Biochemist: How does an antibody grip a surface of mostly leucine, valine and threonine, spread over helix and strand, with few charges to pair with? That is the problem at this site on a DUF2188 domain-containing protein from Actinokineospora.

The target: MFEPILANYTRDGDDWKVEVTGGDEVLTATAPGLIAARDQADQLAERIAPGDQPRTVVHTLDGDALGFTTAYLTARLATPPPGPPPATDEATTA

The starting antibody Fv: VH: EVQLQQSGAELVKPGASVKLSCTSSGFTFPNDFIQWVKQRPEEGLEWIGRIHVILKQTKYDPKFQGKATITVDTSSNTAYLQLNSLTSEDTALYYCTRLEFDDLSPFSYWGQGTLVTVSA VL: DIQMTQSPASLSASVGETVTITCRASGNIGFFLSWFQQKQGKSPQLLVYSASNLADGVPSRFSGSGSGTQYSLKINSLQPEDFGTYYCQHLSRTPFTFGGGTKLEIK

Structure prediction before any mutation:
Amino acid sequence: MFEPILANYTRDGDDWKVEVTGGDEVLTATAPGLIAARDQADQLAERIAPGDQPRTVVHTLDGDALGFTTAYLTARLATPPPGPPPATDEATTA
Amino acid sequence: EVQLQQSGAELVKPGASVKLSCTSSGFTFPNDFIQWVKQRPEEGLEWIGRIHVILKQTKYDPKFQGKATITVDTSSNTAYLQLNSLTSEDTALYYCTRLEFDDLSPFSYWGQGTLVTVSA
Amino acid sequence: DIQMTQSPASLSASVGETVTITCRASGNIGFFLSWFQQKQGKSPQLLVYSASNLADGVPSRFSGSGSGTQYSLKINSLQPEDFGTYYCQHLSRTPFTFGGGTKLEIK
Repeated sequence: MFEPILANYTRDGDDWKVEVTGGDEVLTATAPGLIAARDQADQLAERIAPGDQPRTVVHTLDGDALGFTTAYLTARLATPPPGPPPATDEATTA
Repeated sequence: EVQLQQSGAELVKPGASVKLSCTSSGFTFPNDFIQWVKQRPEEGLEWIGRIHVILKQTKYDPKFQGKATITVDTSSNTAYLQLNSLTSEDTALYYCTRLEFDDLSPFSYWGQGTLVTVSA
Repeated sequence: DIQMTQSPASLSASVGETVTITCRASGNIGFFLSWFQQKQGKSPQLLVYSASNLADGVPSRFSGSGSGTQYSLKINSLQPEDFGTYYCQHLSRTPFTFGGGTKLEIK
């Protein structure tokens, strides 16, 4: 029997609000973007279940898990990391 | 390795209901879905709906709203498709398929299909 | 709801030829498009995900491309095992509709 932590996201004007629920606890945060909102949700999940490894966090957007996955992946692909390779050549001899 | 084993063929009368099963080798990802797909003989694939295995939330194609009910029993790693008020249009091969999302890479696994024949 | 229009519905080709199958979405689905192969009497199998990424074990003669509303599956140098029916499916938002399929037959 497992008890997943639930992180639910809603749009709040130009911001994102996340509500993280685990057991009897409910914690909230806001962030300017969905990537940042998930970072906040991870921190709130750690507060609810510190040292629990691994913990299961299910993310939903307006209660929709696939909706969150779609939105999050879209945001990750639209916001490429500053991906400069290391300055040295790629001959990272193995 | 993920495997999906579906229940055997069904021969049913119009107006009856049938419940098909699909047993998975285990649910391992927090973002894990079981989907059902219909394929009439010599026809293409129709998405019926899906269930999130942890949240047990469902979504259906509007064409199957009221026709189909998808459920899951996580203790037995089994998903079910119930079809109601059967007609000859429901005669088809029904697949379960498991969709897992691992980061950006969806994985898709398919059962062998269950033939449902609706015959007066 | 998003509808997938797949063309052609059927295609005859010889071993060694190159063929292209297309899907058009009625609305923007970004990169959330998959291609499946179904051989007669078998379950569909994933070929391409996220529009252009090959699933594990899929030969490099297959390639997917496209974004937005237009997508293509290209099969270079057809082999005897490539004959069957191909479907696209979007995963952008429910319902996750399939294209109508393309039956690829040996000439």

Structural biologist: Every structure and binding outcome here comes from a prediction model, not from measurement. Numbering is sequential along each chain; residues marked heavy or light are the binder's, and the rest are the target's. Each trial is compared with the baseline, the best design so far.

Biochemist: Do heavy N31S, heavy L104V and light F32R bring about stronger binding than the starting design's?

Structural biologist: No, predicted binding weakens. In the baseline, heavy N31 hydrogen-bonds to T69, heavy L104 rests on L73, and light F32 covers T70 and L73. The variant has no reliable pose, so its contacts are unknown, but shorter side chains and a charge beside leucine plausibly suit this helix poorly.

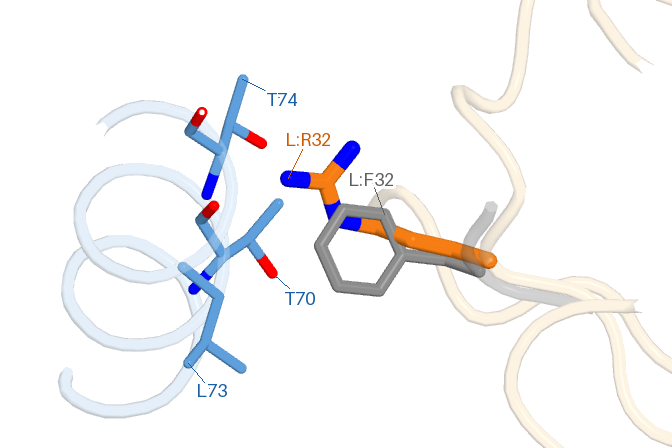
Light F32R is overlaid on the baseline pose near T70, L73 and T74, with the old side chain gray, the new orange and the target blue. The close-ups each come from a single predicted structure, whose polar contacts are dashed; the description keeps to bonds found in a majority of the models.

Biochemist: Would heavy L55A with light F31L hurt how the binder sticks?

Structural biologist: Yes, it's predicted to hurt. Heavy L55 meets strand residue V58, and light F31 lies against helix residues L73 and L77. No dependable pose emerges; both smaller replacements may leave hydrophobic surface uncovered.

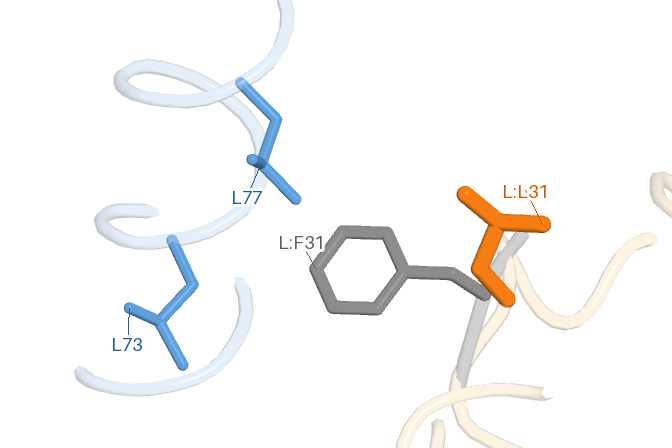
Light F31L is overlaid on the baseline pose beside L73 and L77.

Biochemist: Compare heavy H52Y plus light F32R with the baseline: which binds more tightly?

Structural biologist: The baseline, by prediction. Heavy H52 only grazes V58 and A65, and the variant cannot be placed reliably. Arginine again replaces the ring over T70 and L73, which makes it a suspect, though the larger tyrosine could also interfere.

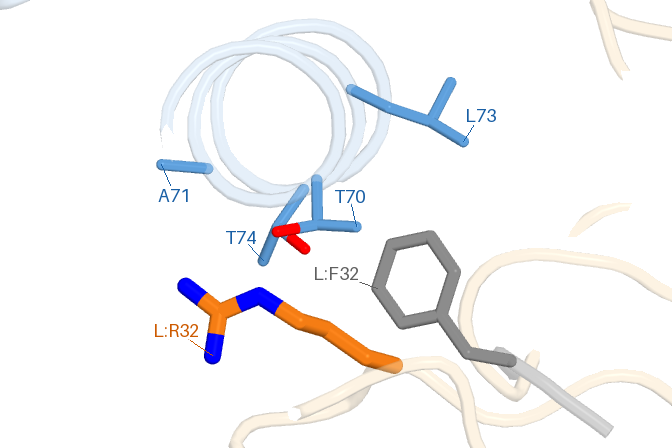
Light F32R appears with T70, A71, L73 and T74.

Biochemist: True or false: heavy I54A with light F32V would outperform the baseline.

Structural biologist: False, it is expected to underperform. Heavy I54, in CDR-H2, sits against P4 and V58. The new contacts are uncertain, but trimming it along with light F32 probably removes packing from strand and helix at once.

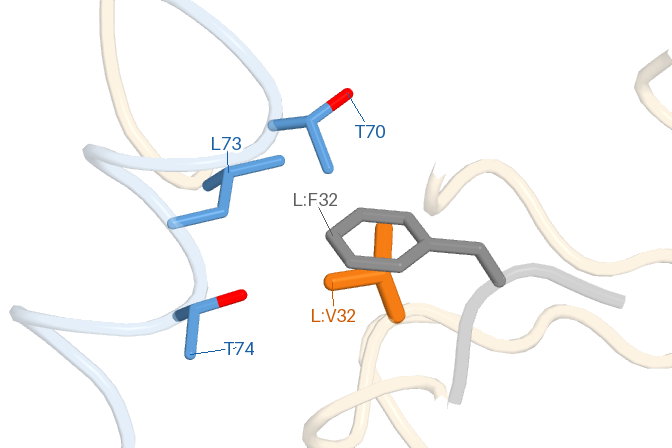
Light F32V appears with T70, L73 and T74.

Biochemist: Should heavy F101S with light L91D be avoided?

Structural biologist: Yes, modelled binding drops. Heavy F101, in CDR-H3, presses on L66 and T69, while light L91 skims T70. Without a settled pose, I can only infer that polar replacements lose packing, and that aspartate resists burial.

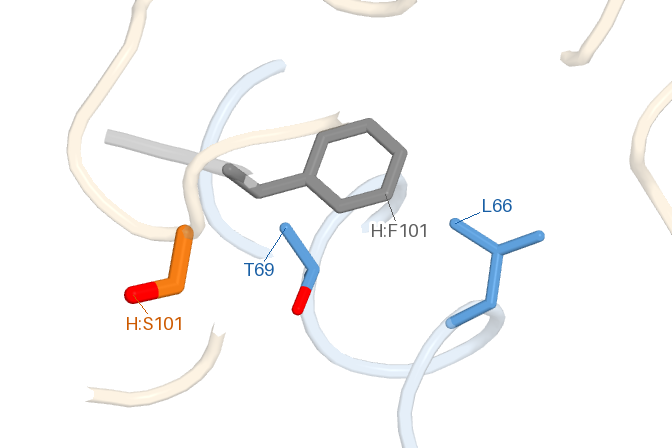
Heavy F101S is shown beside L66 and T69.

Biochemist: Do heavy L55G and heavy F101T strengthen binding?

Structural biologist: No, computed binding weakens, and no clear pose results. Threonine replaces the ring on L66 and T69, while glycine removes the side chain that meets V58 and may loosen CDR-H2. Either edit could be responsible.

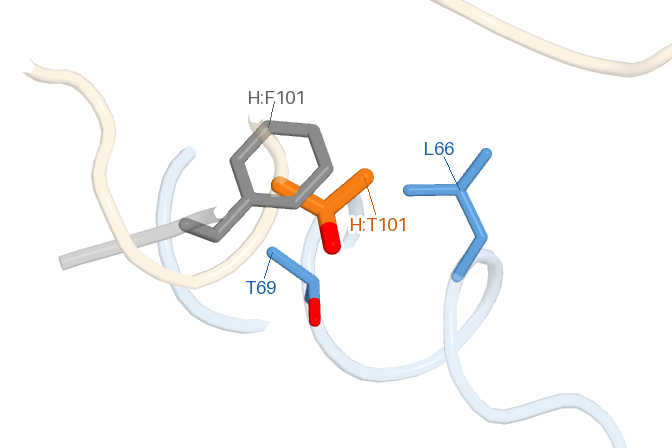
Heavy F101T is overlaid on the baseline pose near L66 and T69.

Biochemist: Would heavy N31I with heavy I54M hurt binding?

Structural biologist: Yes, it's predicted to. Isoleucine's side chain cannot hydrogen-bond to T69, and flexible methionine may fit P4 and V58 less snugly than the branched original. The variant's placement is too uncertain to check either idea.

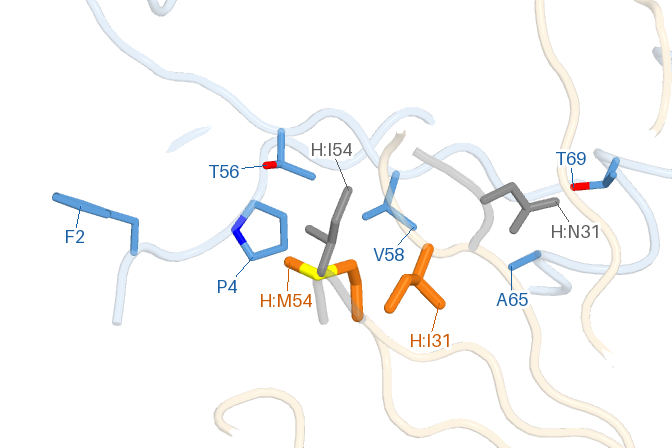
Heavy I54M and heavy N31I appear with target residues including P4, V58 and T69.

Biochemist: Which binds more tightly, the baseline or a variant with heavy P30A, light L91I and light F96I?

Structural biologist: The variant, by a large predicted margin, and it becomes the baseline. Heavy P30 brushes T56, V57 and V58, whereas alanine makes no lasting contact. Light I91 skims L66 as well as T70, and light I96 only grazes L66, where phenylalanine sits firmly. Elsewhere, heavy F101 gains packing against L73. These contacts hardly explain so large a gain. Removing proline might let CDR-H1 settle differently, but no edit is isolated.

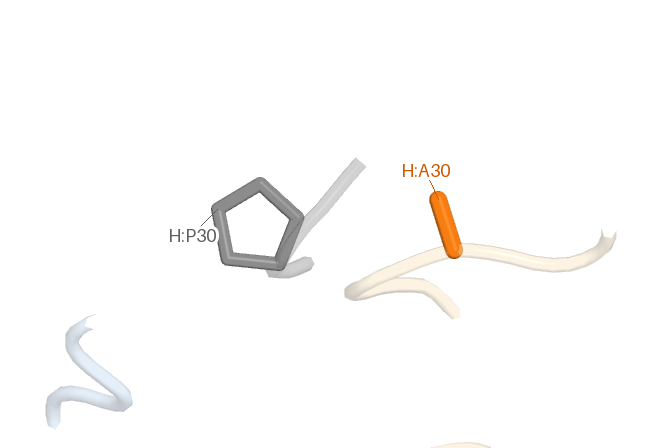
Heavy P30A is shown with the old binder overlaid on the new pose, with no target residue close enough to draw.

Biochemist: True or false: heavy F33K with heavy F101N would outperform this baseline.

Structural biologist: False, it falls far short in the prediction and has no trustworthy pose. Heavy F33 covers A65 and L66, and heavy F101 spans L66, T69 and L73. Lysine and asparagine would probably shed water there with little in return.

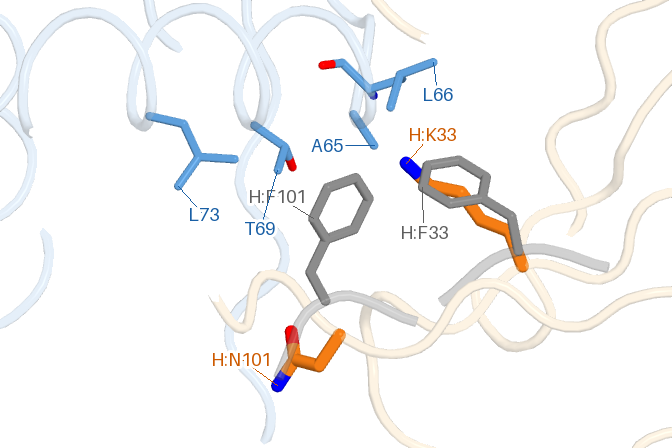
Heavy F101N and heavy F33K are overlaid on the baseline pose near A65, L66, T69 and L73.

Biochemist: Should the combination of heavy N31L, heavy F33L and heavy I54F be avoided?

Structural biologist: Yes, predicted binding drops sharply. In this baseline, heavy N31 hydrogen-bonds to the V57 backbone, which leucine's side chain cannot do. The edits also remove the ring over A65 and L66 and put one where heavy I54 fits P4, T56 and V58. The pose is unresolved, but hydrophobicity alone seems insufficient.

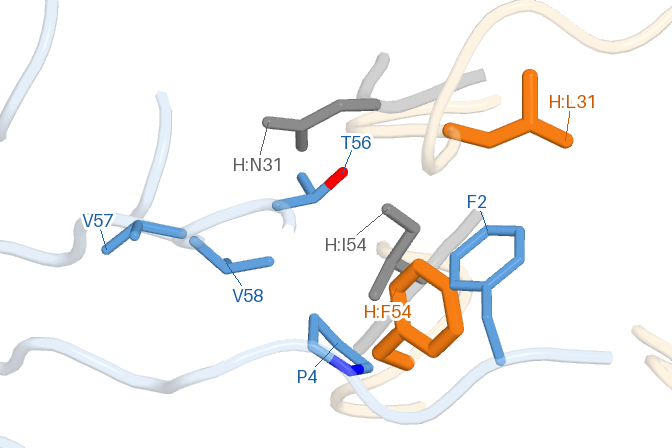
Heavy I54F and heavy N31L appear with F2, P4, T56, V57 and V58.

Biochemist: Do heavy N31Y and heavy H52K bring about stronger binding?

Structural biologist: No, modelled binding weakens greatly, with no convincing pose. Bulky tyrosine may forfeit the bond to V57's backbone. Heavy H52 by now nestles against V58 and A65, whose side chains offer nothing to lysine's charge.

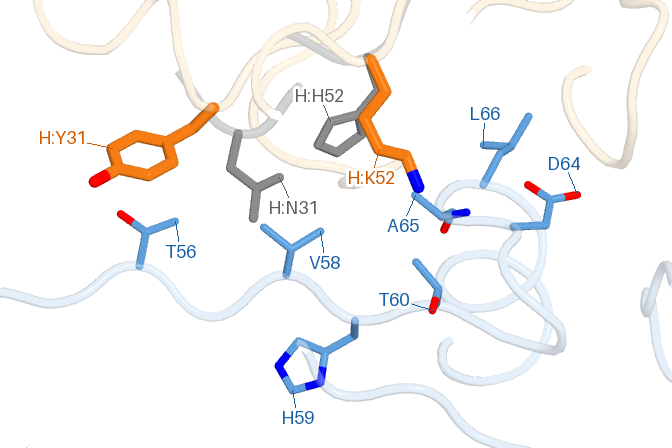
Heavy N31Y and heavy H52K are overlaid on the baseline pose near residues including T56, V58 and A65.

Biochemist: Would heavy I54V, heavy Q57G and light F31N hurt the binder's hold?

Structural biologist: Yes, they're predicted to hurt badly. Heavy Q57 hydrogen-bonds to the G63 backbone, and glycine has no side chain to offer. Valine has less reach toward P4, T56 and V58, and asparagine is a poor cover for L73 and L77. With no firm pose, those losses remain inferences.

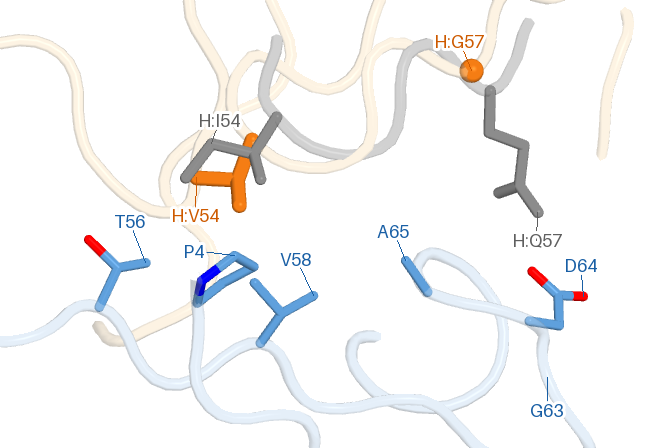
Heavy I54V and heavy Q57G appear with residues including P4, T56, V58 and G63.

Biochemist: Compare heavy A30V plus heavy F101A with the baseline: which binds more tightly?

Structural biologist: The variant, according to the prediction, and both edits carry forward. Heavy V30 reaches T56, where alanine makes no steady contact. Heavy A101 gives up the ring's packing but hydrogen-bonds to T69 through its own backbone, and heavy L104 gains L66 and T69. Meanwhile, heavy R50 loses its salt bridge with D64, heavy H52 its packing on A65, and heavy L104 its packing on Y72.

Perhaps removing the ring lets heavy L104 take its place. Yet serine, threonine and asparagine are also smaller, and their variants fare worse, so polarity, companion edits or the different baselines may matter.

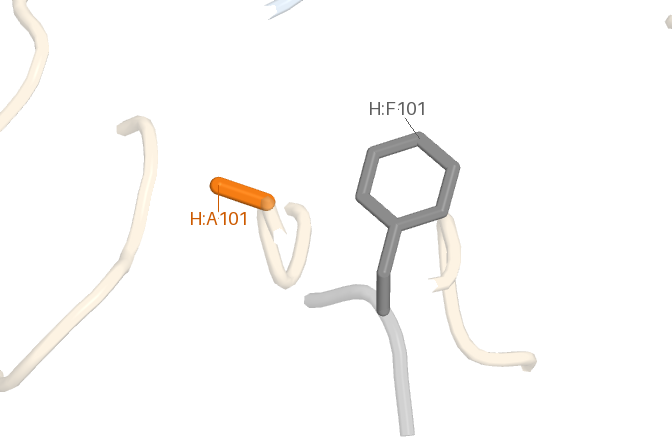
Heavy F101A is shown with the old binder overlaid on the new pose, with no target residue near enough to draw.

Biochemist: True or false: light T94S with light I96F would outperform the baseline.

Structural biologist: True, it is predicted to, and it becomes the baseline. Light position 94 just brushes L66 with either side chain. Light I96 has no stable contact at this point, whereas the restored phenylalanine lies against L66. The ring is the likelier contributor, although the edits come together.

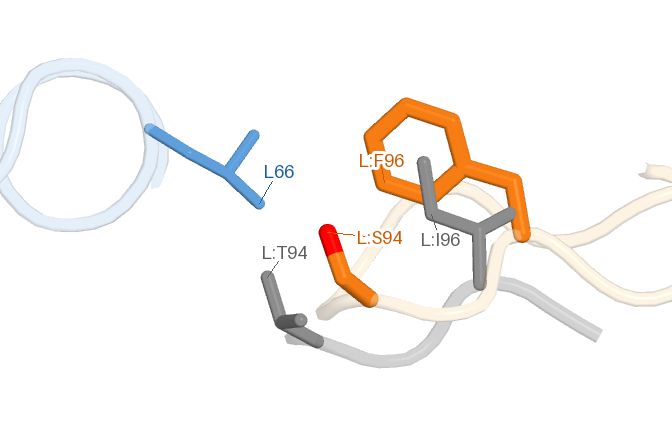
Light T94S and light I96F are shown with L66.

Biochemist: Should heavy I54L, heavy Q57F and light F32G together be avoided?

Structural biologist: Yes, computed binding drops steeply, leaving the pose undetermined. Leucine changes the branching against P4 and V58, phenylalanine's ring cannot replace the hydrogen bond to G63, and glycine presumably leaves T70 and L73 uncovered.

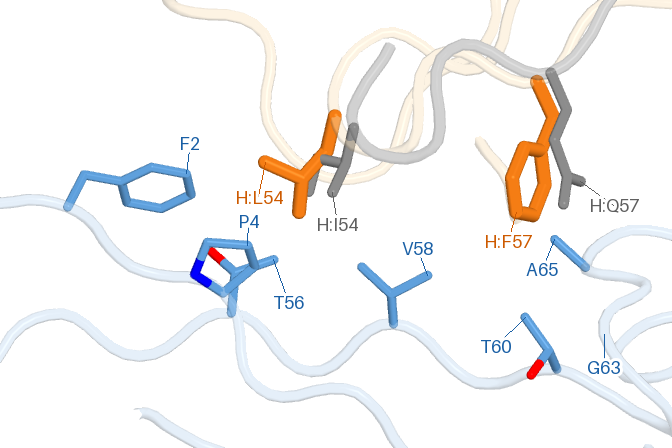
Heavy Q57F and heavy I54L are overlaid on the baseline pose near residues including P4, V58 and G63.

Biochemist: Do heavy L104E and light F32M give stronger binding?

Structural biologist: No, predicted binding is far weaker, and the new contacts cannot be assigned. Heavy L104 lies across L66, T69 and L73, where burying glutamate is probably costly. Methionine is nonpolar but lacks the flat face that light F32 presents to T70 and L73.

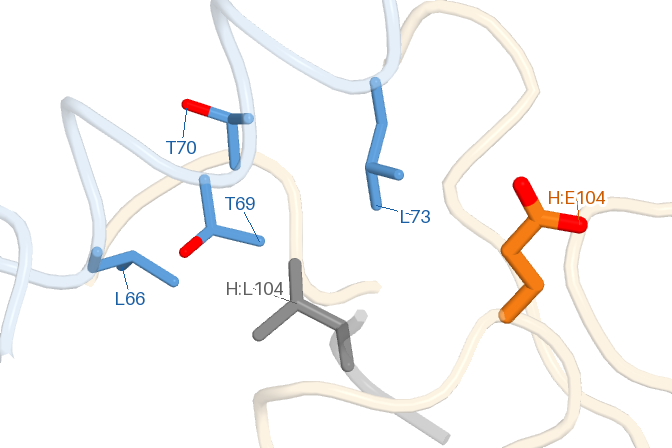
Heavy L104E is overlaid on the baseline pose near L66, T69, T70 and L73.

Biochemist: Which design comes out best overall?

Structural biologist: The one carrying heavy P30V, heavy F101A, light L91I and light T94S relative to the start, with light F96 restored. It is predicted to bind far better than the starting design, and its interface is modelled with confidence.

Its sequence: VH: EVQLQQSGAELVKPGASVKLSCTSSGFTFVNDFIQWVKQRPEEGLEWIGRIHVILKQTKYDPKFQGKATITVDTSSNTAYLQLNSLTSEDTALYYCTRLEADDLSPFSYWGQGTLVTVSA VL: DIQMTQSPASLSASVGETVTITCRASGNIGFFLSWFQQKQGKSPQLLVYSASNLADGVPSRFSGSGSGTQYSLKINSLQPEDFGTYYCQHISRSPFTFGGGTKLEIK

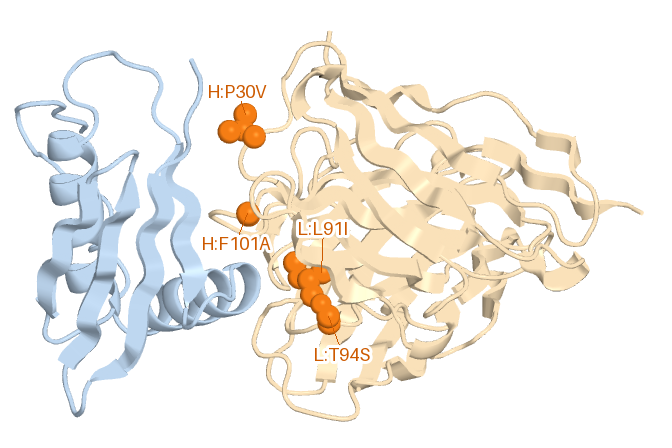
The whole final complex shows the target in pale blue and the binder in pale orange, with side chains that differ from the start as orange spheres.

Biochemist: So what does this target want from a binder?

Structural biologist: The predictions favor fitted nonpolar cover. On the helix, that means rings at heavy F33 and light F96 around L66, rings at light F31 and light F32 around L73, and heavy L104 between them. On the strand side, they favor aliphatic residues: heavy V30 on T56, and heavy I54 and heavy L55 on V58. Hydrogen bonds come from heavy Q57 to G63's backbone, and from the backbone of small heavy A101 to T69.

They disfavor combinations that add charge against this surface, strip the rings at heavy 33, light 31 or light 32, reshape heavy I54, or replace the amides of heavy N31 and heavy Q57. Since every trial combines edits, each single-position preference remains an inference.